# Designing a minibinder against a DUF4936 family protein

The target was a DUF4936 family protein from Craterilacuibacter.

Target sequence: MTSLYIYYRPPQATAKLAQKISAMQAALAQESGIQGQLLRRCDDANTWMEVYPGIKQREVFGQALAQLLACHGLDEACGERHAEWFEYWPLEGTED

Starting binder sequence: GYREELTERDRRRVERLARSMVEAMGPEALEDERRVRSAIEALYLFIGRGYEREAFARVARRRLEEVYEELLREAQ

This is the structural model for those sequences.
């Protein structure tokens, strides 16, 4: 299981853009079960972070997210999206 | 072995996701073929991967168009 963290600085960091991203995240959640979050950096409100926890097939999810961005007209609105993939580390379960 | 006809369950899933997508994209989004193709591909990646690709795409496109027309009627 993996989590995807995407951060960027949109050229125009507007509430309307944030609402569009949230709407895309709601559509994604309906079929994937993965509820995304949209966050702002505490010391720089123009730096945003999307978080997607509990991804089972990272390549499929990444491709689906890219297509949702495109169909929602968001593929250029965010600027350069920086993606980082993290895996869950089940420290207590690894010794059994 | 890919299927060509959607199960009733997957048909309902396509209808629900298509509705969410059309509502979020706004009334003019389906006039942009690039956005339509991206919507179809997203539907395929979430729901259609067990189906023959072109058969699924035809159904997905039809469902997107039907949902759009439904939402226009409901707005009147």
């Amino acid at each position: 299981m993996t989590s995807l963290y995407i951060y960027y600085r949109p050229p125009q960091a507007t509430a309307k853009l944030a609402q569009k991203i949230s709407a895309m995240q709601a559509a994604l959640a309906q079929e994937s079960g993965i509820q995304g979050q949209l966050l702002r950096r505490c010391d720089d409100a123009n730096t945003w972070m999307e978080v997607y926890p509990g991804i089972k097939q990272r390549e499929v999810f990444g491709q689906a997210l890219a297509q949702l961005l495109a169909c929602h007209g968001l593929d250029e609105a965010c600027g350069e999206r920086h993606a980082e993939w993290f895996e869950y580390w089940p420290l207590e379960g690894t010794e059994d | 072995g890919y299927r060509e006809e959607l199960t009733e369950r997957d048909r309902r899933r396509v209808e629900r996701l298509a509705r969410s997508m059309v509502e979020a994209m706004g009334p003019e989004a389906l006039e942009d073929e690039r956005r339509v193709r991206s919507a179809i591909e997203a539907l395929y990646l979430f729901i259609g991967r067990g189906y023959e690709r072109e058969a699924f795409a035809r159904v997905a496109r039809r469902r997107l168009e039907e949902v759009y027309e439904e939402l226009l009627r409901e707005a009147q």

All structures and mutation effects described here were inferred from computer predictions rather than measured.

1. The binder mutation Glu4Lys was predicted to be helpful. Neither side chain at this loop position made steady contact with the target, so the contacts did not explain the gain. This candidate replaced the starting design as the reference, the best design so far.

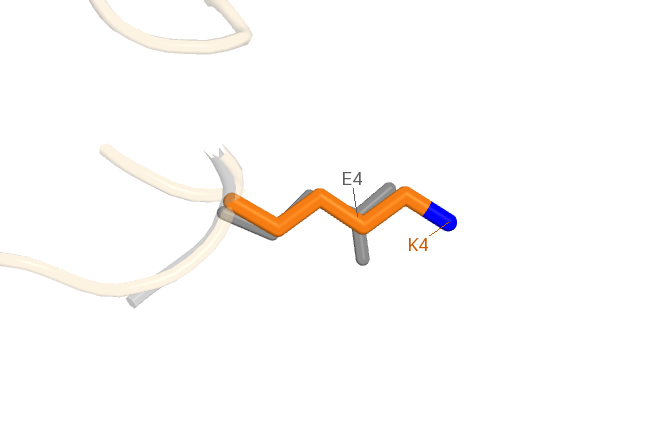
Glu4Lys, with no target residue close enough to draw; close-ups show old side chains in gray, new ones in orange and target residues in blue. Dashes in these pictures mark polar contacts in a single prediction; the discussion ignores those that don't recur across predictions.

2. Ser38Asn, in helix 3, had a strongly negative predicted effect. Ser38 had hydrogen-bonded to target Gln67 and packed against target Gln67, Ala70 and Cys71. The candidate had no reliable binding pose, although asparagine can also form hydrogen bonds, and the cause was unclear.

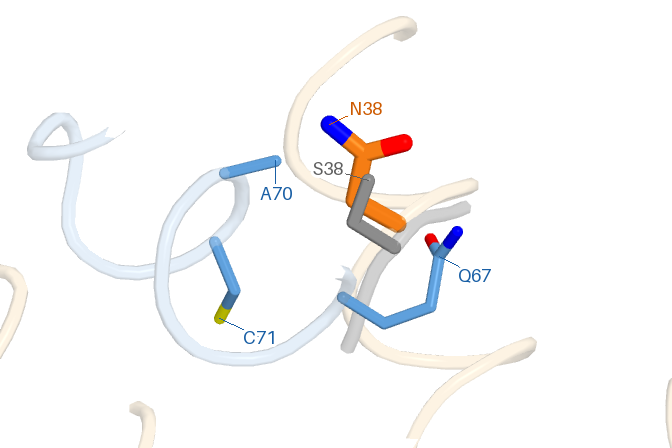
Ser38Asn beside target Gln67, Ala70 and Cys71.

3. Ala24Phe, in helix 1, was predicted to be very harmful. Alanine had only grazed target Ala23 and His72, whereas phenylalanine packed against both. The added contact brought no benefit, perhaps because the ring crowded the two helical surfaces.

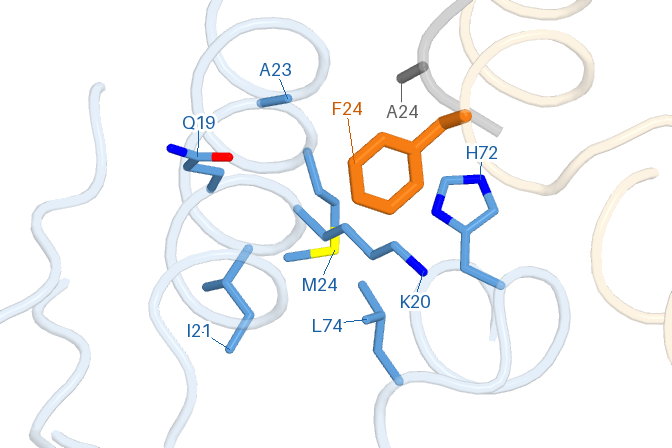
Ala24Phe among target residues including Lys20, Ala23 and His72.

4. For Arg13His + Leu17Asn + Arg35Thr + Ser38Tyr, the predicted effect was strongly negative. In helix 1 of the reference, Arg13 formed a salt bridge with target Glu31, and Leu17 lay against target Ala27 and Glu31. In helix 3, Arg35 hydrogen-bonded to the backbone of target Cys71 and His72, close to Ser38. The candidate could not be placed confidently, and no single mutation could be blamed.

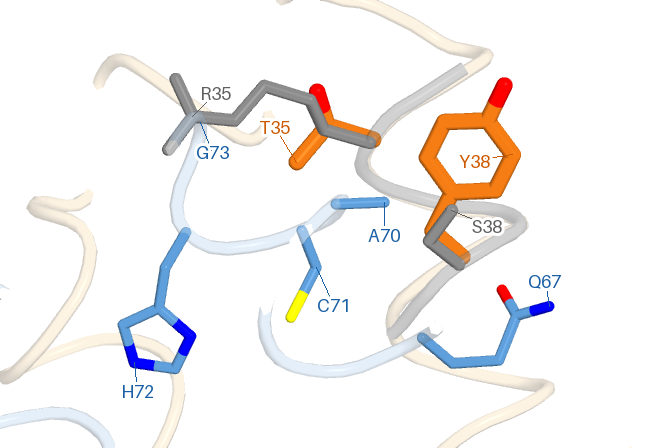
Ser38Tyr and Arg35Thr, overlaid on the reference pose near target Gln67, Ala70, Cys71 and His72.

5. Ser38Val was predicted to do considerable harm, and left the pose uncertain. Valine lacks the hydroxyl with which serine could bond to target Gln67, and its branched side chain is less suited to a helix. Either difference may have mattered.

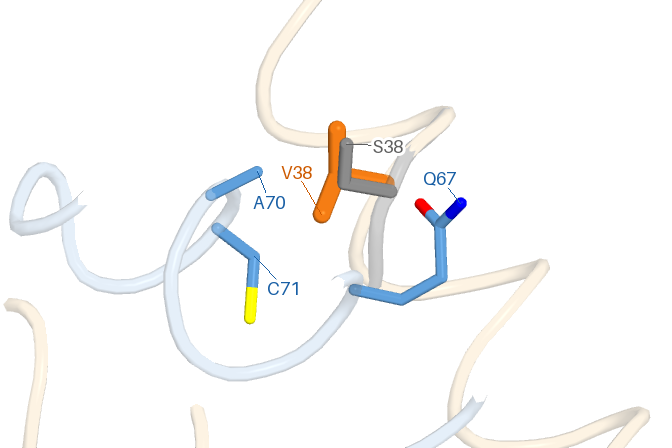
Ser38Val, overlaid on the reference pose beside target Gln67, Ala70 and Cys71.

6. A large negative effect was predicted for Arg35Gln. Arginine had packed against target Cys71 and bonded to the backbone at the end of that helix, where exposed carbonyl oxygens generally welcome a positive charge. The shorter, neutral glutamine may have been unable to substitute, as no dependable pose emerged.

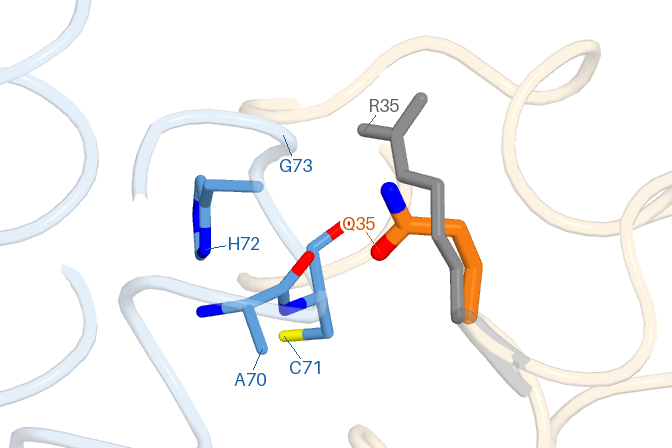
Arg35Gln, overlaid on the reference pose near target Ala70, Cys71, His72 and Gly73.

7. Arg13Gln + Leu17Ile + Arg35Lys + Arg49Leu was predicted to be very harmful. It removed the charge facing target Glu31, reshaped Leu17, and replaced loop residue Arg49, which had hydrogen-bonded to target Gln57 and rested on target Val60. Keeping a positive charge at binder position 35 did not suffice to retain a clear pose amid these changes.

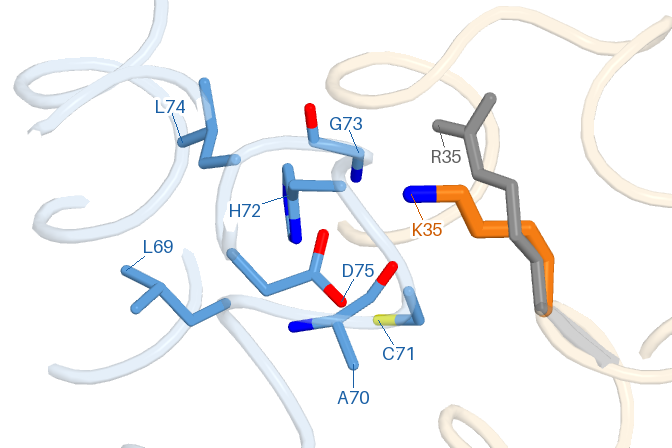
Arg35Lys, overlaid on the reference pose beside target Leu69 through Asp75.

8. With Arg35Leu + Ser38Ala, the prediction was again strongly negative, and the binder's placement was unresolved. Neither new side chain could supply the former hydrogen bonds to target Gln67 or the backbone of target Cys71 and His72. This patch seemed to need more than nonpolar packing.

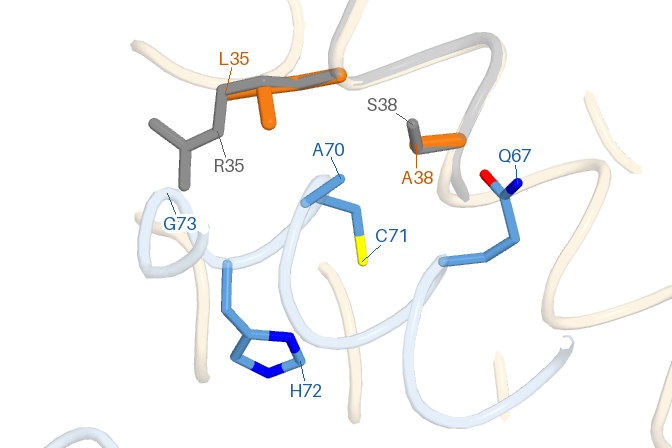
Ser38Ala and Arg35Leu, overlaid on the reference pose near target Gln67, Ala70, Cys71 and His72.

9. Ser38Asn + Phe46Leu was predicted to be very helpful and became the reference. Asn38 kept the hydrogen bond to target Gln67 and the packing against target Ala70 and Cys71. In helix 3, Phe46 had touched target Leu28, Glu31, Ser32, Ala64 and Leu68, while Leu46 settled against just Leu28 and Ala64. Since Ser38Asn alone had fared badly, Phe46Leu made the difference in that background, possibly because a smaller hydrophobic side chain let the helix sit better. Leu46 was never tested with Ser38.

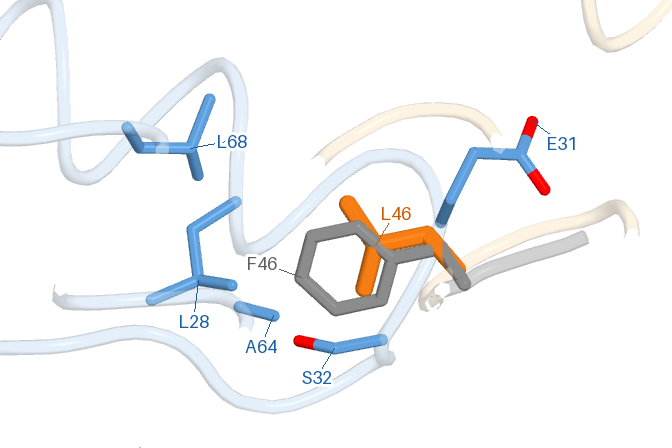
Phe46Leu among target Leu28, Glu31, Ser32, Ala64 and Leu68.

10. Arg13Tyr + Leu45Arg had a large negative predicted effect, with no trustworthy pose. Tyrosine could not reproduce the salt bridge to target Glu31, and arginine put a charge in helix 3 where Leu45 had packed against target Gln63 and Ala64. Either could have been responsible.

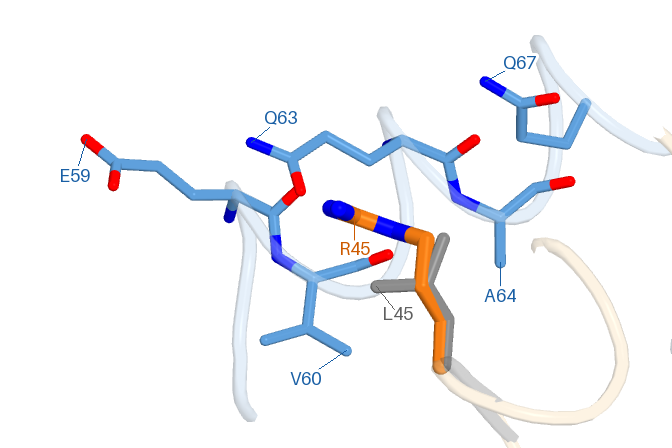
Leu45Arg, overlaid on the reference pose near target Val60, Gln63, Ala64 and Gln67.

11. Substantial harm was predicted for Arg16Glu + Arg35Ser. Arg16, in helix 1, had formed another salt bridge with target Glu31, which a glutamate would tend to repel. Serine was probably too short to reach the target backbone as Arg35 had. The pose became uncertain, and the two effects could not be separated.

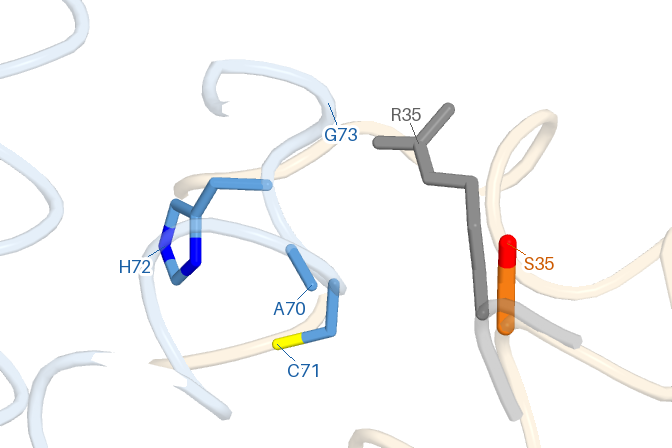
Arg35Ser, overlaid on the reference pose near target Ala70, Cys71, His72 and Gly73.

12. The combination Ala24Tyr + Asn38Leu + Ile47Thr + Arg49Thr was predicted to be very harmful. It again placed a ring near target Ala23 and His72, and replaced the side chains bonded to target Gln67 and Gln57. It also shrank loop residue Ile47, which had leaned on target Glu31. Without a reliable pose, the cause remained open.

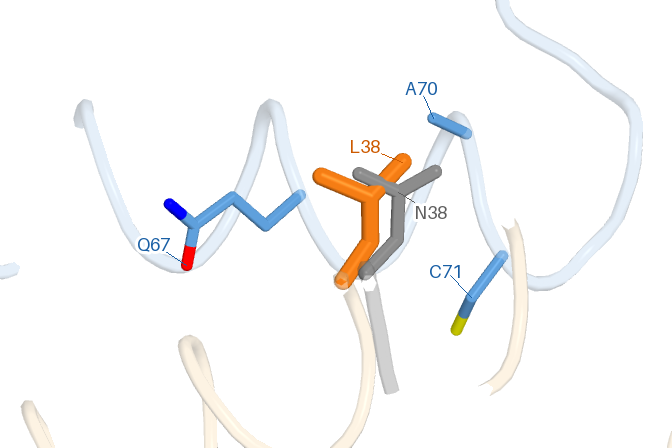
Asn38Leu beside target Gln67, Ala70 and Cys71.

13. For Ser20Thr + Glu41Lys + Leu45Met + Arg49Lys, the predicted effect was strongly negative. Ser20, in helix 1, had hydrogen-bonded to target Gln30, and Glu41, in helix 3, had packed against target Gln67. The other two had covered target Val60, Gln63 and Ala64. Although only Glu41Lys reversed a charge, any of the four might have unsettled the pose.

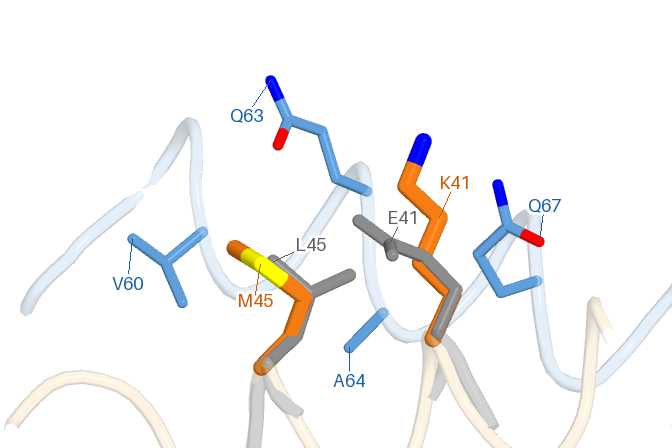
Leu45Met and Glu41Lys, overlaid on the reference pose near target Val60, Gln63, Ala64 and Gln67.

14. Asn38Val was predicted to be very harmful and gave no convincing pose. Valine had now fared badly at this position with both Phe46 and Leu46. Each time it replaced a hydrogen-bond partner of target Gln67, suggesting that the bond was valuable, though not sufficient by itself.

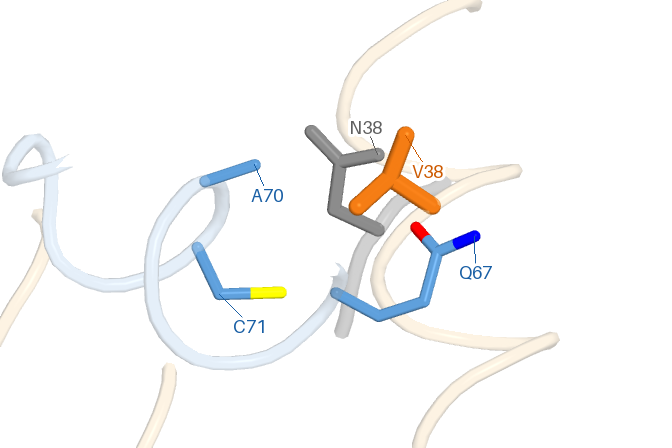
Asn38Val beside target Gln67, Ala70 and Cys71.

15. Leu17Val had a strongly negative predicted effect. Leucine had spanned target Ala27, Gln30 and Glu31, but the shorter valine reached only Glu31. Binder Leu46 also lost contact with target Leu28, suggesting that shortening one side chain disturbed the neighboring packing.

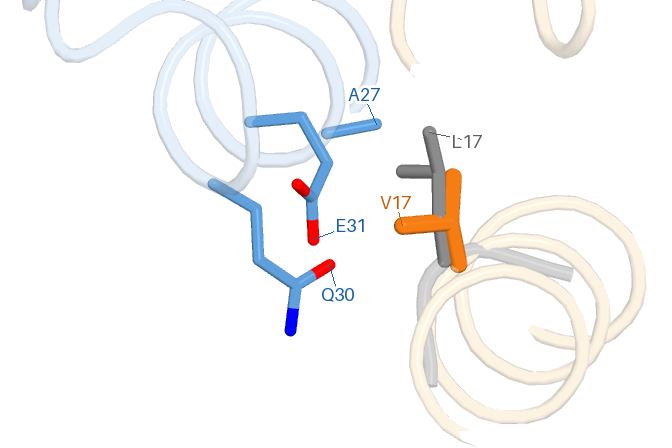
Leu17Val beside target Ala27, Gln30 and Glu31.

16. Arg49Lys was predicted to be very harmful. Lysine kept the positive charge and the contact with target Val60, but lost the hydrogen bond to target Gln57. The greater reach and multiple hydrogen-bond donors of arginine may have been what counted.

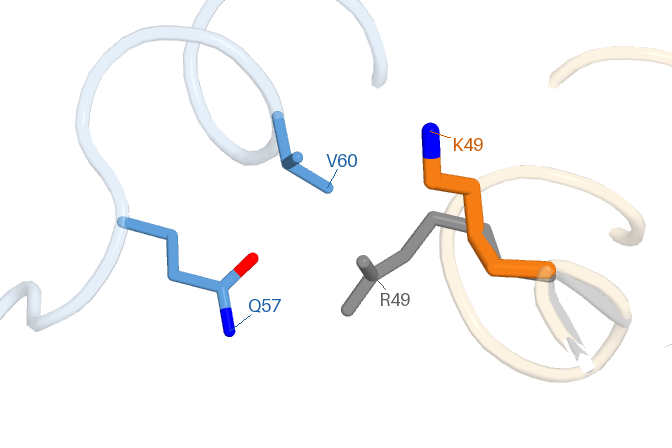
Arg49Lys beside target Gln57 and Val60.

17. Glu31Leu + Arg37Glu + Ile47Trp + Ala55Glu was predicted to be helpful and became the reference. Binder positions 31, 37 and 55, in helices 2, 3 and 4, made no steady target contact before or after. Trp47 packed against target Glu31, as isoleucine had, and added a hydrogen bond, which its ring NH can donate. Binder Arg16 gained packing and hydrogen bonds with target Gln30. Meanwhile, binder Arg13 and Leu17 lost packing against target Glu31, and binder Met25 against target Cys71. Tryptophan was a plausible contributor, but its effect was not isolated.

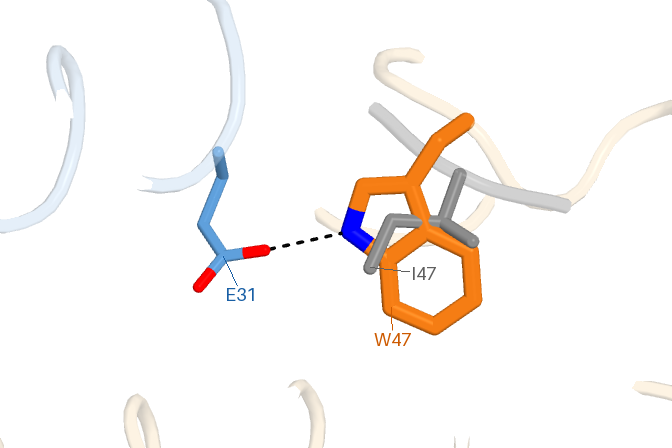
Ile47Trp beside target Glu31.

This candidate was the best overall, with a confidently predicted interface and a large predicted improvement over the start. It carried Glu4Lys + Glu31Leu + Arg37Glu + Ser38Asn + Phe46Leu + Ile47Trp + Ala55Glu.

Final binder sequence: GYRKELTERDRRRVERLARSMVEAMGPEALLDERRVENAIEALYLLWGRGYEREEFARVARRRLEEVYEELLREAQ

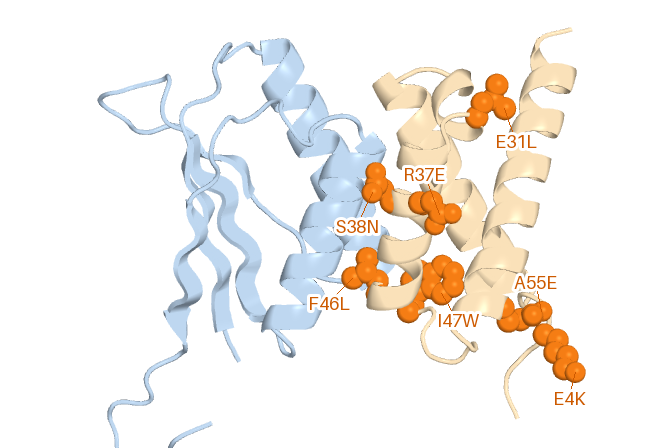
The final complex, with the target in pale blue, the binder in pale orange and side chains that differ from the start as orange spheres.

The predictions favored a binder with moderately sized hydrophobic side chains ringed by hydrogen-bond donors. In the final model, binder Leu46 covered target Leu28 and Ala64, Leu45 covered target Val60, Gln63 and Ala64, and Leu17 now lay against target Leu68 and Cys71. Target Glu31 was met by two positive charges, binder Arg13 and Arg16, and by Trp47. Target Gln67 was best served by a small polar residue at binder position 38, namely asparagine when paired with Leu46. The end of that target helix favored the long, charged binder Arg35, which finally bonded to the backbone of target Ala70 and formed a salt bridge with target Asp75. Arginine was also preferred to lysine at binder position 49, although its contacts did not persist in the final model.

The predictions argued against a large ring at binder position 24, valine at 17 or 38, and replacing Arg35. Replacing Arg13, Arg16 or Leu45 was also unfavorable, but was tested only alongside other mutations.